Shaping a nanobody against a GGDEF domain-containing protein

The starting design is a 122-residue nanobody that lays its CDR3 loop along a strand and against neighbouring helices of its target, a GGDEF domain-containing protein. Every structure and binding outcome here is predicted by computer rather than measured.

Target: MSQQPVRISRQHWQALLAELEDARRQRHLVTYRALIERLKLPSPAMQILTAALEHLAALDAHADRPLRSALVISQGASRLPRPGFFECASRLGRFIGASDGFAAASWHAGEVARVFEFEYPEVP

Starting design: QVQLVESGGGMVQPGGSLRLSCAASGFTFSDHPMSWVRRAPGKGPEWVSTILWSGSSTYYADSVKGRFTISRDNAKNTLYLQMNSLKPEDTALYYCARGFQFFIIEGEEYYWGQGTQVTVSS

This is the structural model for those sequences.
Amino acid sequence: MSQQPVRISRQHWQALLAELEDARRQRHLVTYRALIERLKLPSPAMQILTAALEHLAALDAHADRPLRSALVISQGASRLPRPGFFECASRLGRFIGASDGFAAASWHAGEVARVFEFEYPEVP
Amino acid sequence: QVQLVESGGGMVQPGGSLRLSCAASGFTFSDHPMSWVRRAPGKGPEWVSTILWSGSSTYYADSVKGRFTISRDNAKNTLYLQMNSLKPEDTALYYCARGFQFFIIEGEEYYWGQGTQVTVSS
């Protein structure tokens, strides 16, 4: 990881959580690009977004909640998160398997279903 | 009140080892991820390592990966940093910090200790 901390404004962090909650309620997935554009994340936007999603995954895992970050997917035919998400989930003890195979796709579909059905607390 | 007290710093030759400790009090230690942050002379703070609640998940800055090992003992409310293969570039004031520290949400409160000095002479 970089030696310099990745920073996000409180406003952008809260907006990210709101976007994911909206996606959850509508039972939709959202792309990394769409989030960067809608939130107007500053450069380096992908680094900020991926760090924020890893942070959120750790918070969800600690509270025994499904990982909300599973709702964010790459553009393209696979409609899966970037490999870094699966590596993150593995580090958190929530996923076992190769990040780019059937196990990843199967587990991801299950996690998304769990996210859609879970009631998340509001985060100030 | 939240208190973080670092110890174990000192002078060491390049290639040497040190073990830092941080005694935590004033909060439920096991409810928080913990980090080490360092500040070299004339520079801003640099994130070094983070350990999650149970100790099973750890993160390292690229500059220390493979040389430093973060650990915690939740029964003793203590955070550790084992530093091996020390280099002059590791010379800094090392702070124990509550929270992730590799990812900062602006406007949130973050707690740091007073720091312990590590000096690697070349």

Numbering is sequential along each chain, with no antibody scheme. The CDR3 backbone hydrogen-bonds to target V6 and I8, while binder F103 sits between that strand and the helix bearing target A51, A52 and H55. CDR2 reaches target A58, L59, H62 and R91, and the framework meets the target's N-terminus. Each trial alters the parent sequence, the best design so far, and all swaps are in the binder.

Trial 1. Consider T to I at position 58 and F to L at position 103. T58 grazes target R91, and F103 contacts target V6, I8, W13, A51, A52 and H55. Does the pair raise, lower or preserve binding? Result: It roughly preserves predicted binding, and the parent sequence stays. L103 keeps those neighbours except W13, suggesting that this site does not require an aromatic ring.

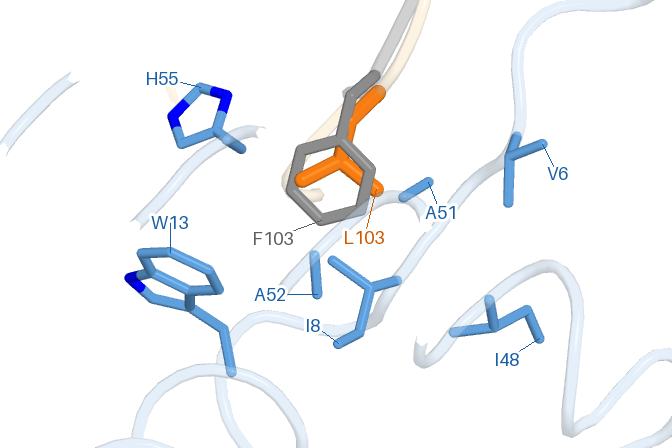
F to L at position 103 near target V6, I8, W13 and H55, with the old side chain gray, the new one orange and target residues blue. Throughout, dashed lines are the polar contacts of just the one model drawn; the text follows the consensus of the predictions, so the two can differ.

Trial 2. Binder L52 brushes target A58 and L92, while F100 rests against target H55 and A58. Is L to V at position 52, with F to I at position 100, likely to strengthen binding? Result: No, it is predicted to weaken it greatly, and both swaps are dropped. No reliable binding arrangement emerges. The smaller side chains may cover the helix poorly, but there are no contacts to confirm this.

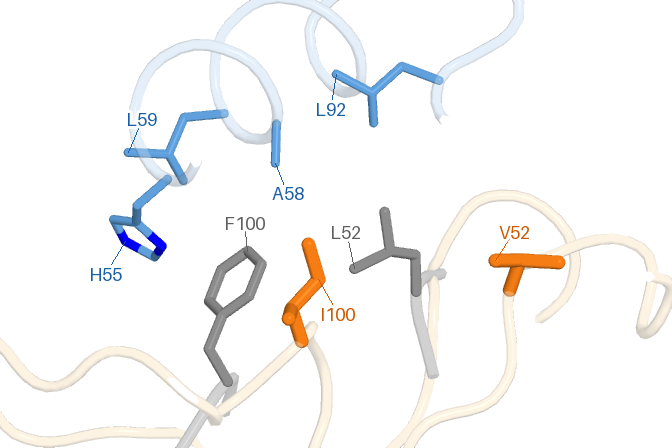
F to I at position 100 and L to V at position 52, with target H55, A58, L59 and L92.

Trial 3. Binder W53 lies against target A58, L59 and H62, and S57 hydrogen-bonds to the backbone of target R91. Would W to T at position 53 and S to W at position 57 improve on the parent sequence? Result: No, this is a predicted setback, and neither swap is kept. The binder's placement is uncertain, so lost coverage at 53 and crowding at 57 are only possibilities.

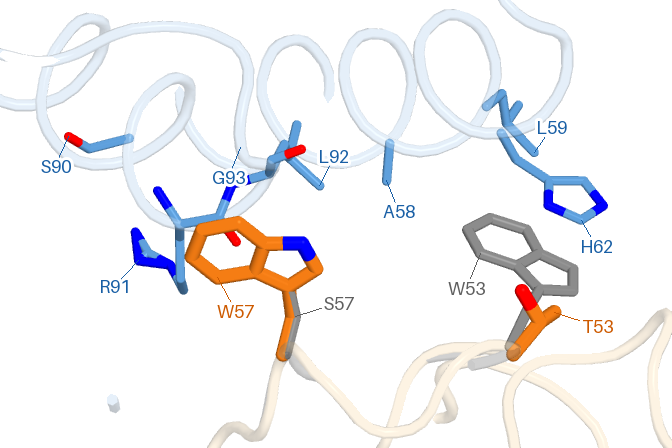
W to T at position 53 and S to W at position 57, laid onto the earlier design's pose near target A58, L59, H62 and R91.

Trial 4. Binder S56 has no lasting target contact, Q101 grazes target P5, and F103 fills the site between strand and helix. Would binding be better or worse after S to R at position 56, Q to F at position 101 and F to L at position 103? Result: Better, by prediction, and this becomes the parent sequence. R56 and F101 gain no contacts, and L103 again gives up target W13. Binder F100 now reaches target L59, and binder F102 and I105 reach target H55. Leucine may let the loop settle closer, but similar shifts bring no gain in trial 1, so no single swap earns the credit.

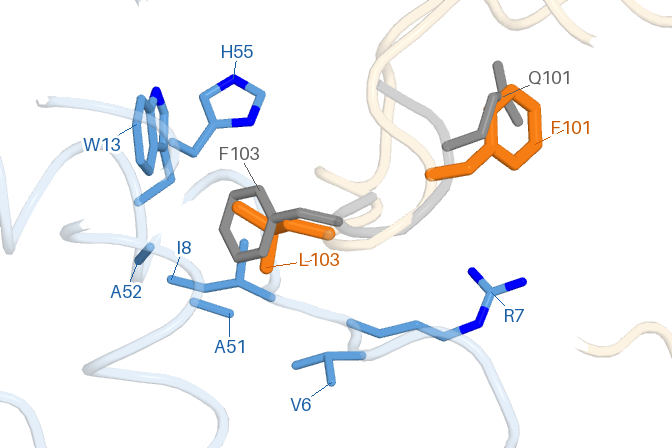
F to L at position 103 and Q to F at position 101, with target V6, I8, W13 and H55.

Trial 5. Binder L52 and W53 face the helix around target A58, and L103 sits between target I8 and A52. Could L to Y at position 52, W to V at position 53 and L to I at position 103 cost the binder some grip? Result: Yes, the predicted grip loosens, and the parent sequence stands. Y52 and V53 touch target H62, and I103 adds target R7, but position 53 loses target A58 and L59. Valine probably cannot replace tryptophan's broad surface.

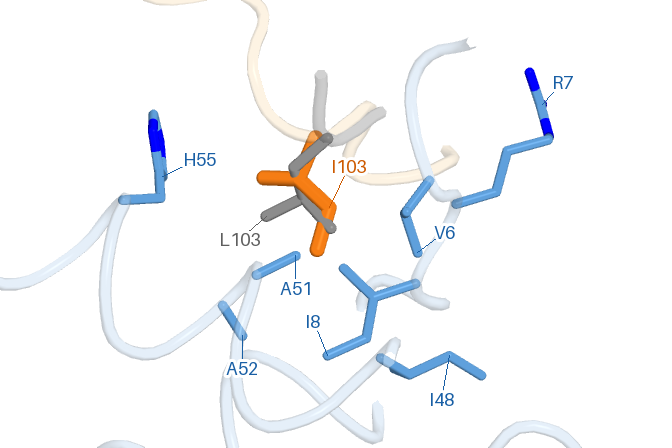
L to I at position 103 among target V6, R7, I8, A52 and H55.

Trial 6. Consider F to Y at position 100 and I to Y at position 104. F100 covers target H55, A58 and L59, while I104 pairs with the target strand and touches its R7. Does this raise, lower or preserve binding? Result: It sharply lowers predicted binding and is discarded. Y104 keeps the strand contacts, but Y100 loses target L59 and binder F102 leaves target H55. The added hydroxyl at 100 may suit this largely nonpolar patch poorly.

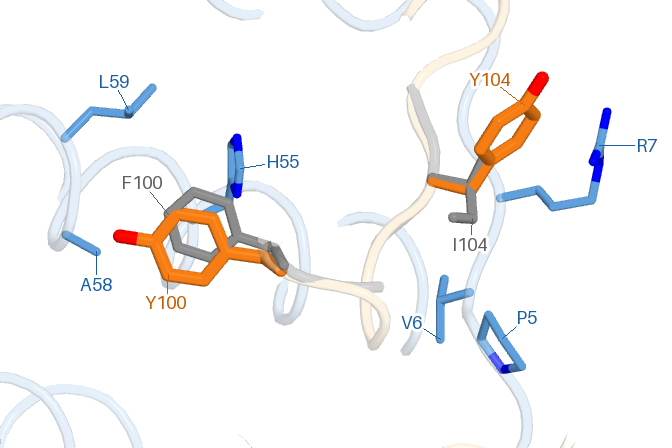
I to Y at position 104 and F to Y at position 100, with target R7, H55, A58 and L59.

Trial 7. Binder S57 hydrogen-bonds to the backbone of target R91, and I104 leans on target R7. Is S to A at position 57, with I to L at position 104, likely to strengthen binding? Result: Yes, binding is predicted to improve, and both swaps enter the parent sequence. A57 trades the hydrogen bond for simple contact with target R91, L104 adds target P5, and binder E106 gains a hydrogen bond to target R10. Closer nonpolar fit at either swapped position could explain the gain.

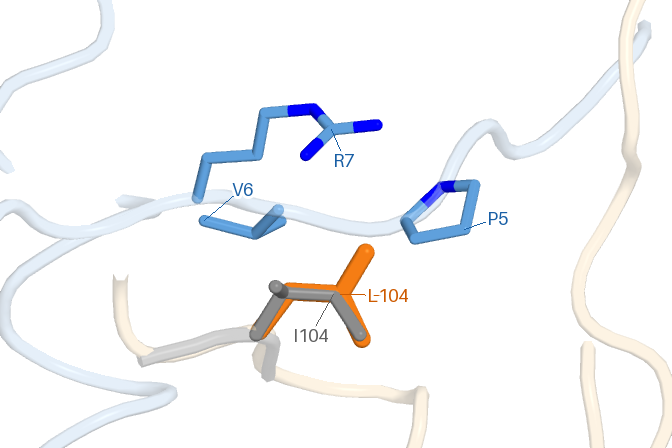
I to L at position 104 beside target P5, V6 and R7.

Trial 8. Binder F102 rests on target E54 and H55, next to L103 in its pocket. Would F to M at position 102 and L to I at position 103 give a better binder? Result: No, the prediction is a setback, so the parent sequence remains. M102 only skims target V6 and E54, while I103 keeps the same pocket neighbours. Losing the ring against target H55 may matter, as may isoleucine's branching close to the backbone.

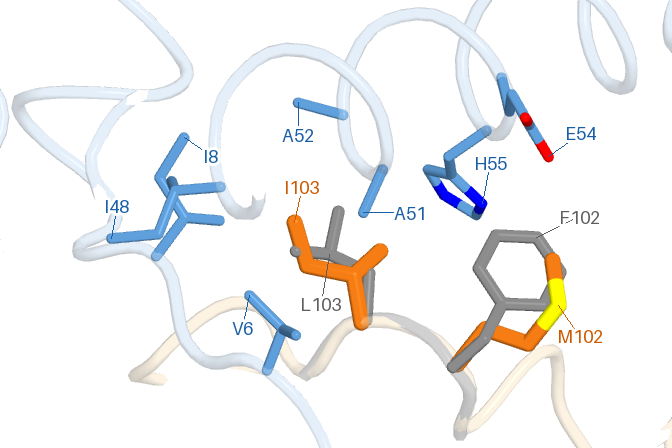
L to I at position 103 and F to M at position 102, with target V6, I8, E54 and H55.

Trial 9. Binder L103 occupies the pocket, and L104 touches target P5 and R7. Would binding be better or worse after L to V at position 103 and L to D at position 104? Result: Far worse, as modelled, and neither swap is kept. D104 forms a salt bridge with target R7 but loses target P5, while V103 retains its neighbours. Valine may underfill the pocket, and the salt bridge may not repay the cost of stripping water from aspartate.

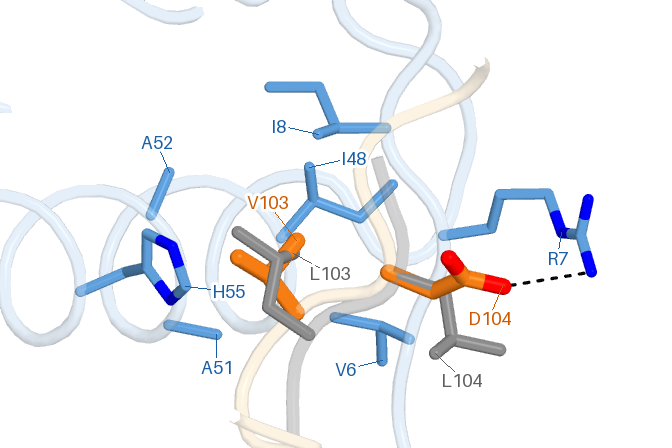
L to V at position 103 and L to D at position 104, with target V6, R7, I8 and H55.

Trial 10. Binder Y59 lies against target R91, L103 fills the pocket, and E108 forms a salt bridge with target R10. Could Y to L at position 59, L to I at position 103 and E to D at position 108 loosen the grip? Result: Yes, the predicted grip loosens greatly, and the variant is set aside. All three positions keep their partners, although binder I105 loses target H55. The contacts do not explain so large a loss.

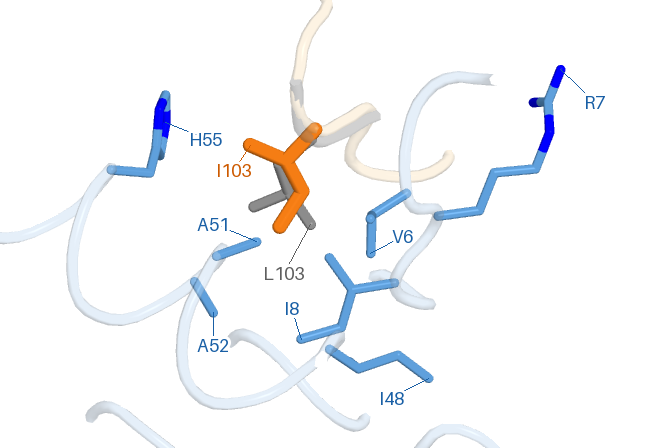
L to I at position 103 near target V6, I8, A51, A52 and H55.

Trial 11. Consider A to W at position 57 and T to W at position 58. A57 contacts target R91, which T58 only brushes. Does the pair raise, lower or preserve binding? Result: It lowers predicted binding steeply, and the parent sequence holds. W57 touches target S90 and R91 and hydrogen-bonds to the latter's backbone, while W58 finds no stable partner. Binder F100 loses target L59 and binder F102 loses target H55, so the added bulk may disturb how CDR3 sits.

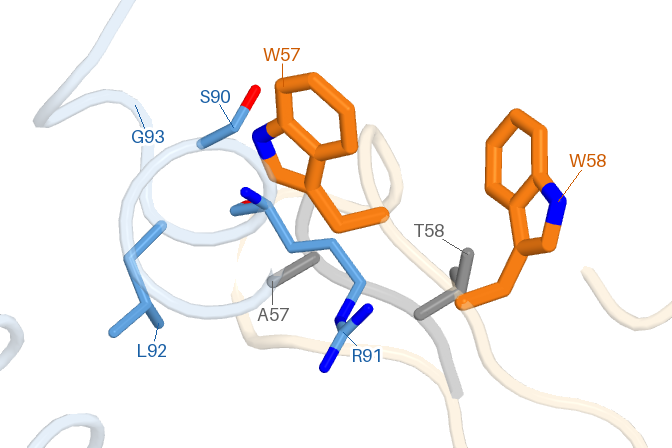
A to W at position 57 and T to W at position 58, with target S90, R91, L92 and G93.

Trial 12. Binder L52 grazes target A58 and L92, and L104 contacts target P5 and R7. Is L to I at position 52, with L to T at position 104, likely to strengthen binding? Result: No, much weaker binding is expected, and both are dropped. I52 stays peripheral. T104 keeps the backbone hydrogen bonds but loses target P5 and R7, suggesting that strand pairing benefits from a nonpolar side chain alongside it.

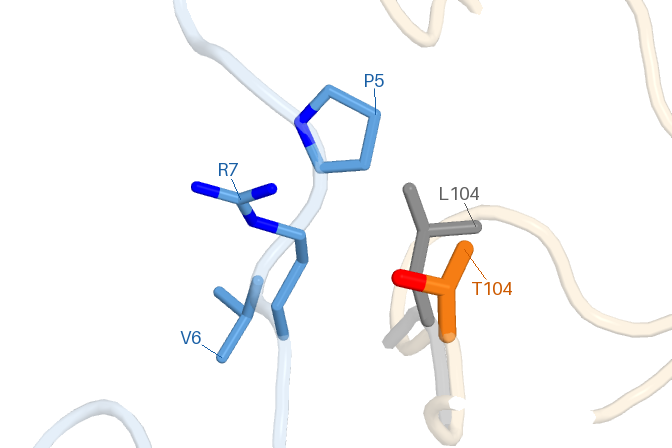
L to T at position 104 beside target P5, V6 and R7.

Trial 13. Binder W53 and F100 together cover target H55, A58, L59 and H62. Would W to L at position 53 and F to Y at position 100 improve on the parent sequence? Result: No, this is a large predicted setback and is not adopted. L53 retains only target H62, and binder I105 leaves target H55. Y100 keeps target L59 this time, so losing that contact cannot explain both tyrosine outcomes. Reduced coverage at 53 and the hydroxyl at 100 may each contribute.

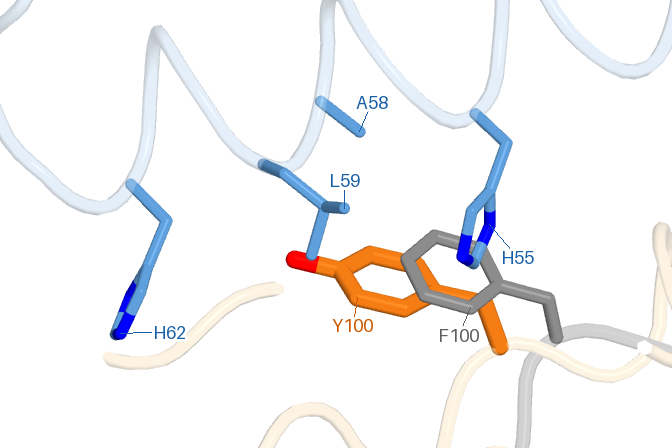
F to Y at position 100 with target H55, A58, L59 and H62.

Trial 14. Binder F101 brushes target P5, and L104 touches target P5 and R7. Would binding be better or worse after F to W at position 101 and L to I at position 104? Result: Better, as computed, and this becomes the parent sequence. W101 still only skims target P5, while I104 keeps target R7 but loses P5. Binder E106 gains contact with target I8 and loses its hydrogen bond to target R10. These small shifts leave the gain unexplained.

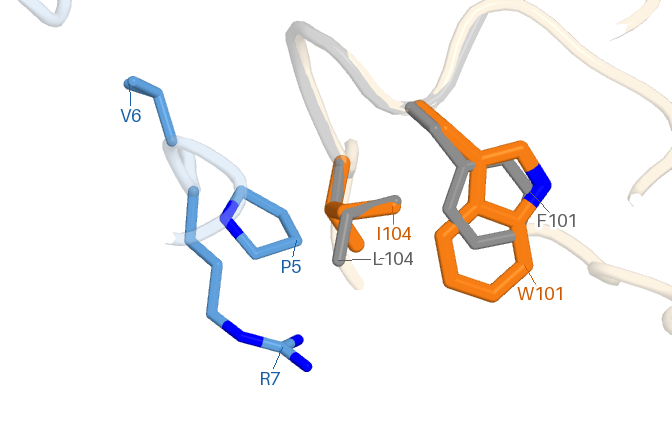
L to I at position 104 and F to W at position 101, with target P5, V6 and R7.

Trial 15. Binder Y59 meets target R91, F102 meets target H55, and L103 fills the pocket. Could Y to F at position 59, F to L at position 102 and L to R at position 103 cost some grip? Result: Yes, the predicted grip is far looser, and the parent sequence stays. The binder cannot be placed reliably. Arginine's long, charged side chain in a mostly nonpolar pocket is a plausible cause, though it is not tested alone.

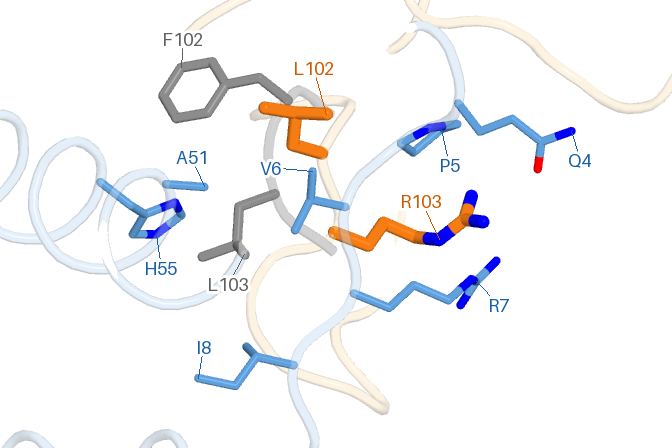
L to R at position 103 and F to L at position 102, laid onto the earlier design's pose near target V6, I8, A51 and H55.

Trial 16. Consider L to S at position 52, Y to F at position 59 and E to D at position 106. L52 grazes target A58 and L92, Y59 touches target R91, and E106 contacts target I8 and S9. Do these raise, lower or preserve binding? Result: They greatly lower predicted binding and are discarded. S52 skims target H62, F59 keeps target R91, and D106 gains a salt bridge with target R7. D106 holds target I8 only by its backbone bond, and binder F100 and I105 lose helix contacts, which may outweigh the new charge pair.

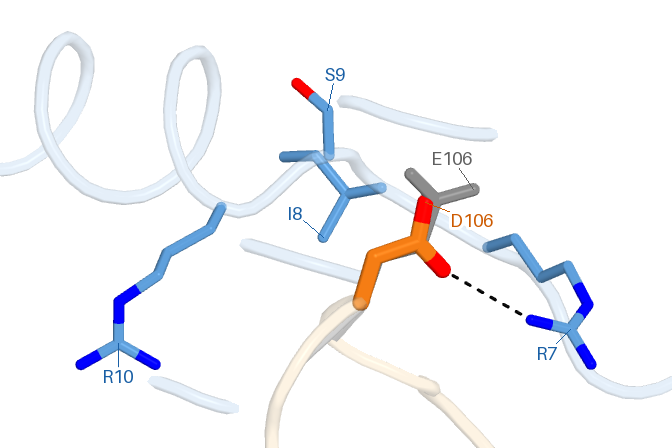
E to D at position 106 with target R7, I8, S9 and R10.

The best design comes from trial 14 and is predicted to bind far better than the start. It carries S to R at position 56, S to A at position 57, Q to W at position 101 and F to L at position 103.

Final design: QVQLVESGGGMVQPGGSLRLSCAASGFTFSDHPMSWVRRAPGKGPEWVSTILWSGRATYYADSVKGRFTISRDNAKNTLYLQMNSLKPEDTALYYCARGFWFLIIEGEEYYWGQGTQVTVSS

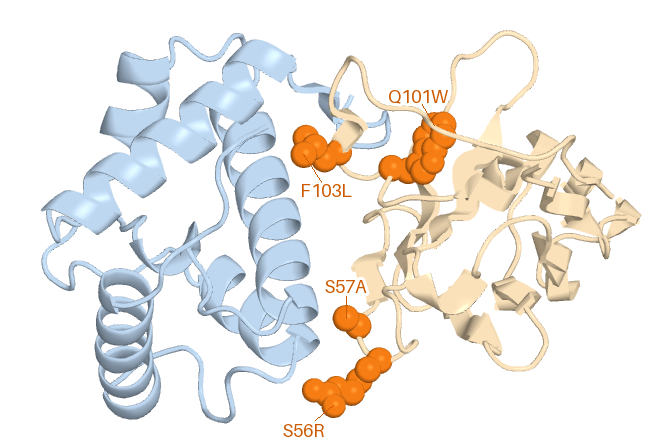
The whole final complex, with the target pale blue, the binder pale orange and side chains that differ from the start as orange spheres.

The predictions favor a CDR3 that pairs its backbone with target V6 and I8 through positions 104 and 106, supported by nonpolar side chains: leucine in the pocket at 103, isoleucine or leucine at 104, and I105 against target I8, W13 and H55. They favor keeping binder rings W53, F100 and F102 along the helix, binder Y59 against target R91, and glutamates at 106 and 108, the latter paired with target R10. Binder R56, A57 and W101 accompany gains despite little direct contact.

Because the swaps come in groups, the warnings are inferences. The predictions disfavor smaller side chains at 53, tryptophan at 57, replacing binder L52, Y59, F100 or F102, isoleucine, valine or arginine at 103, and tyrosine, threonine or aspartate at 104. Overall, they favor preserving the snug fit across strand and helix over adding a salt bridge or hydrogen bond.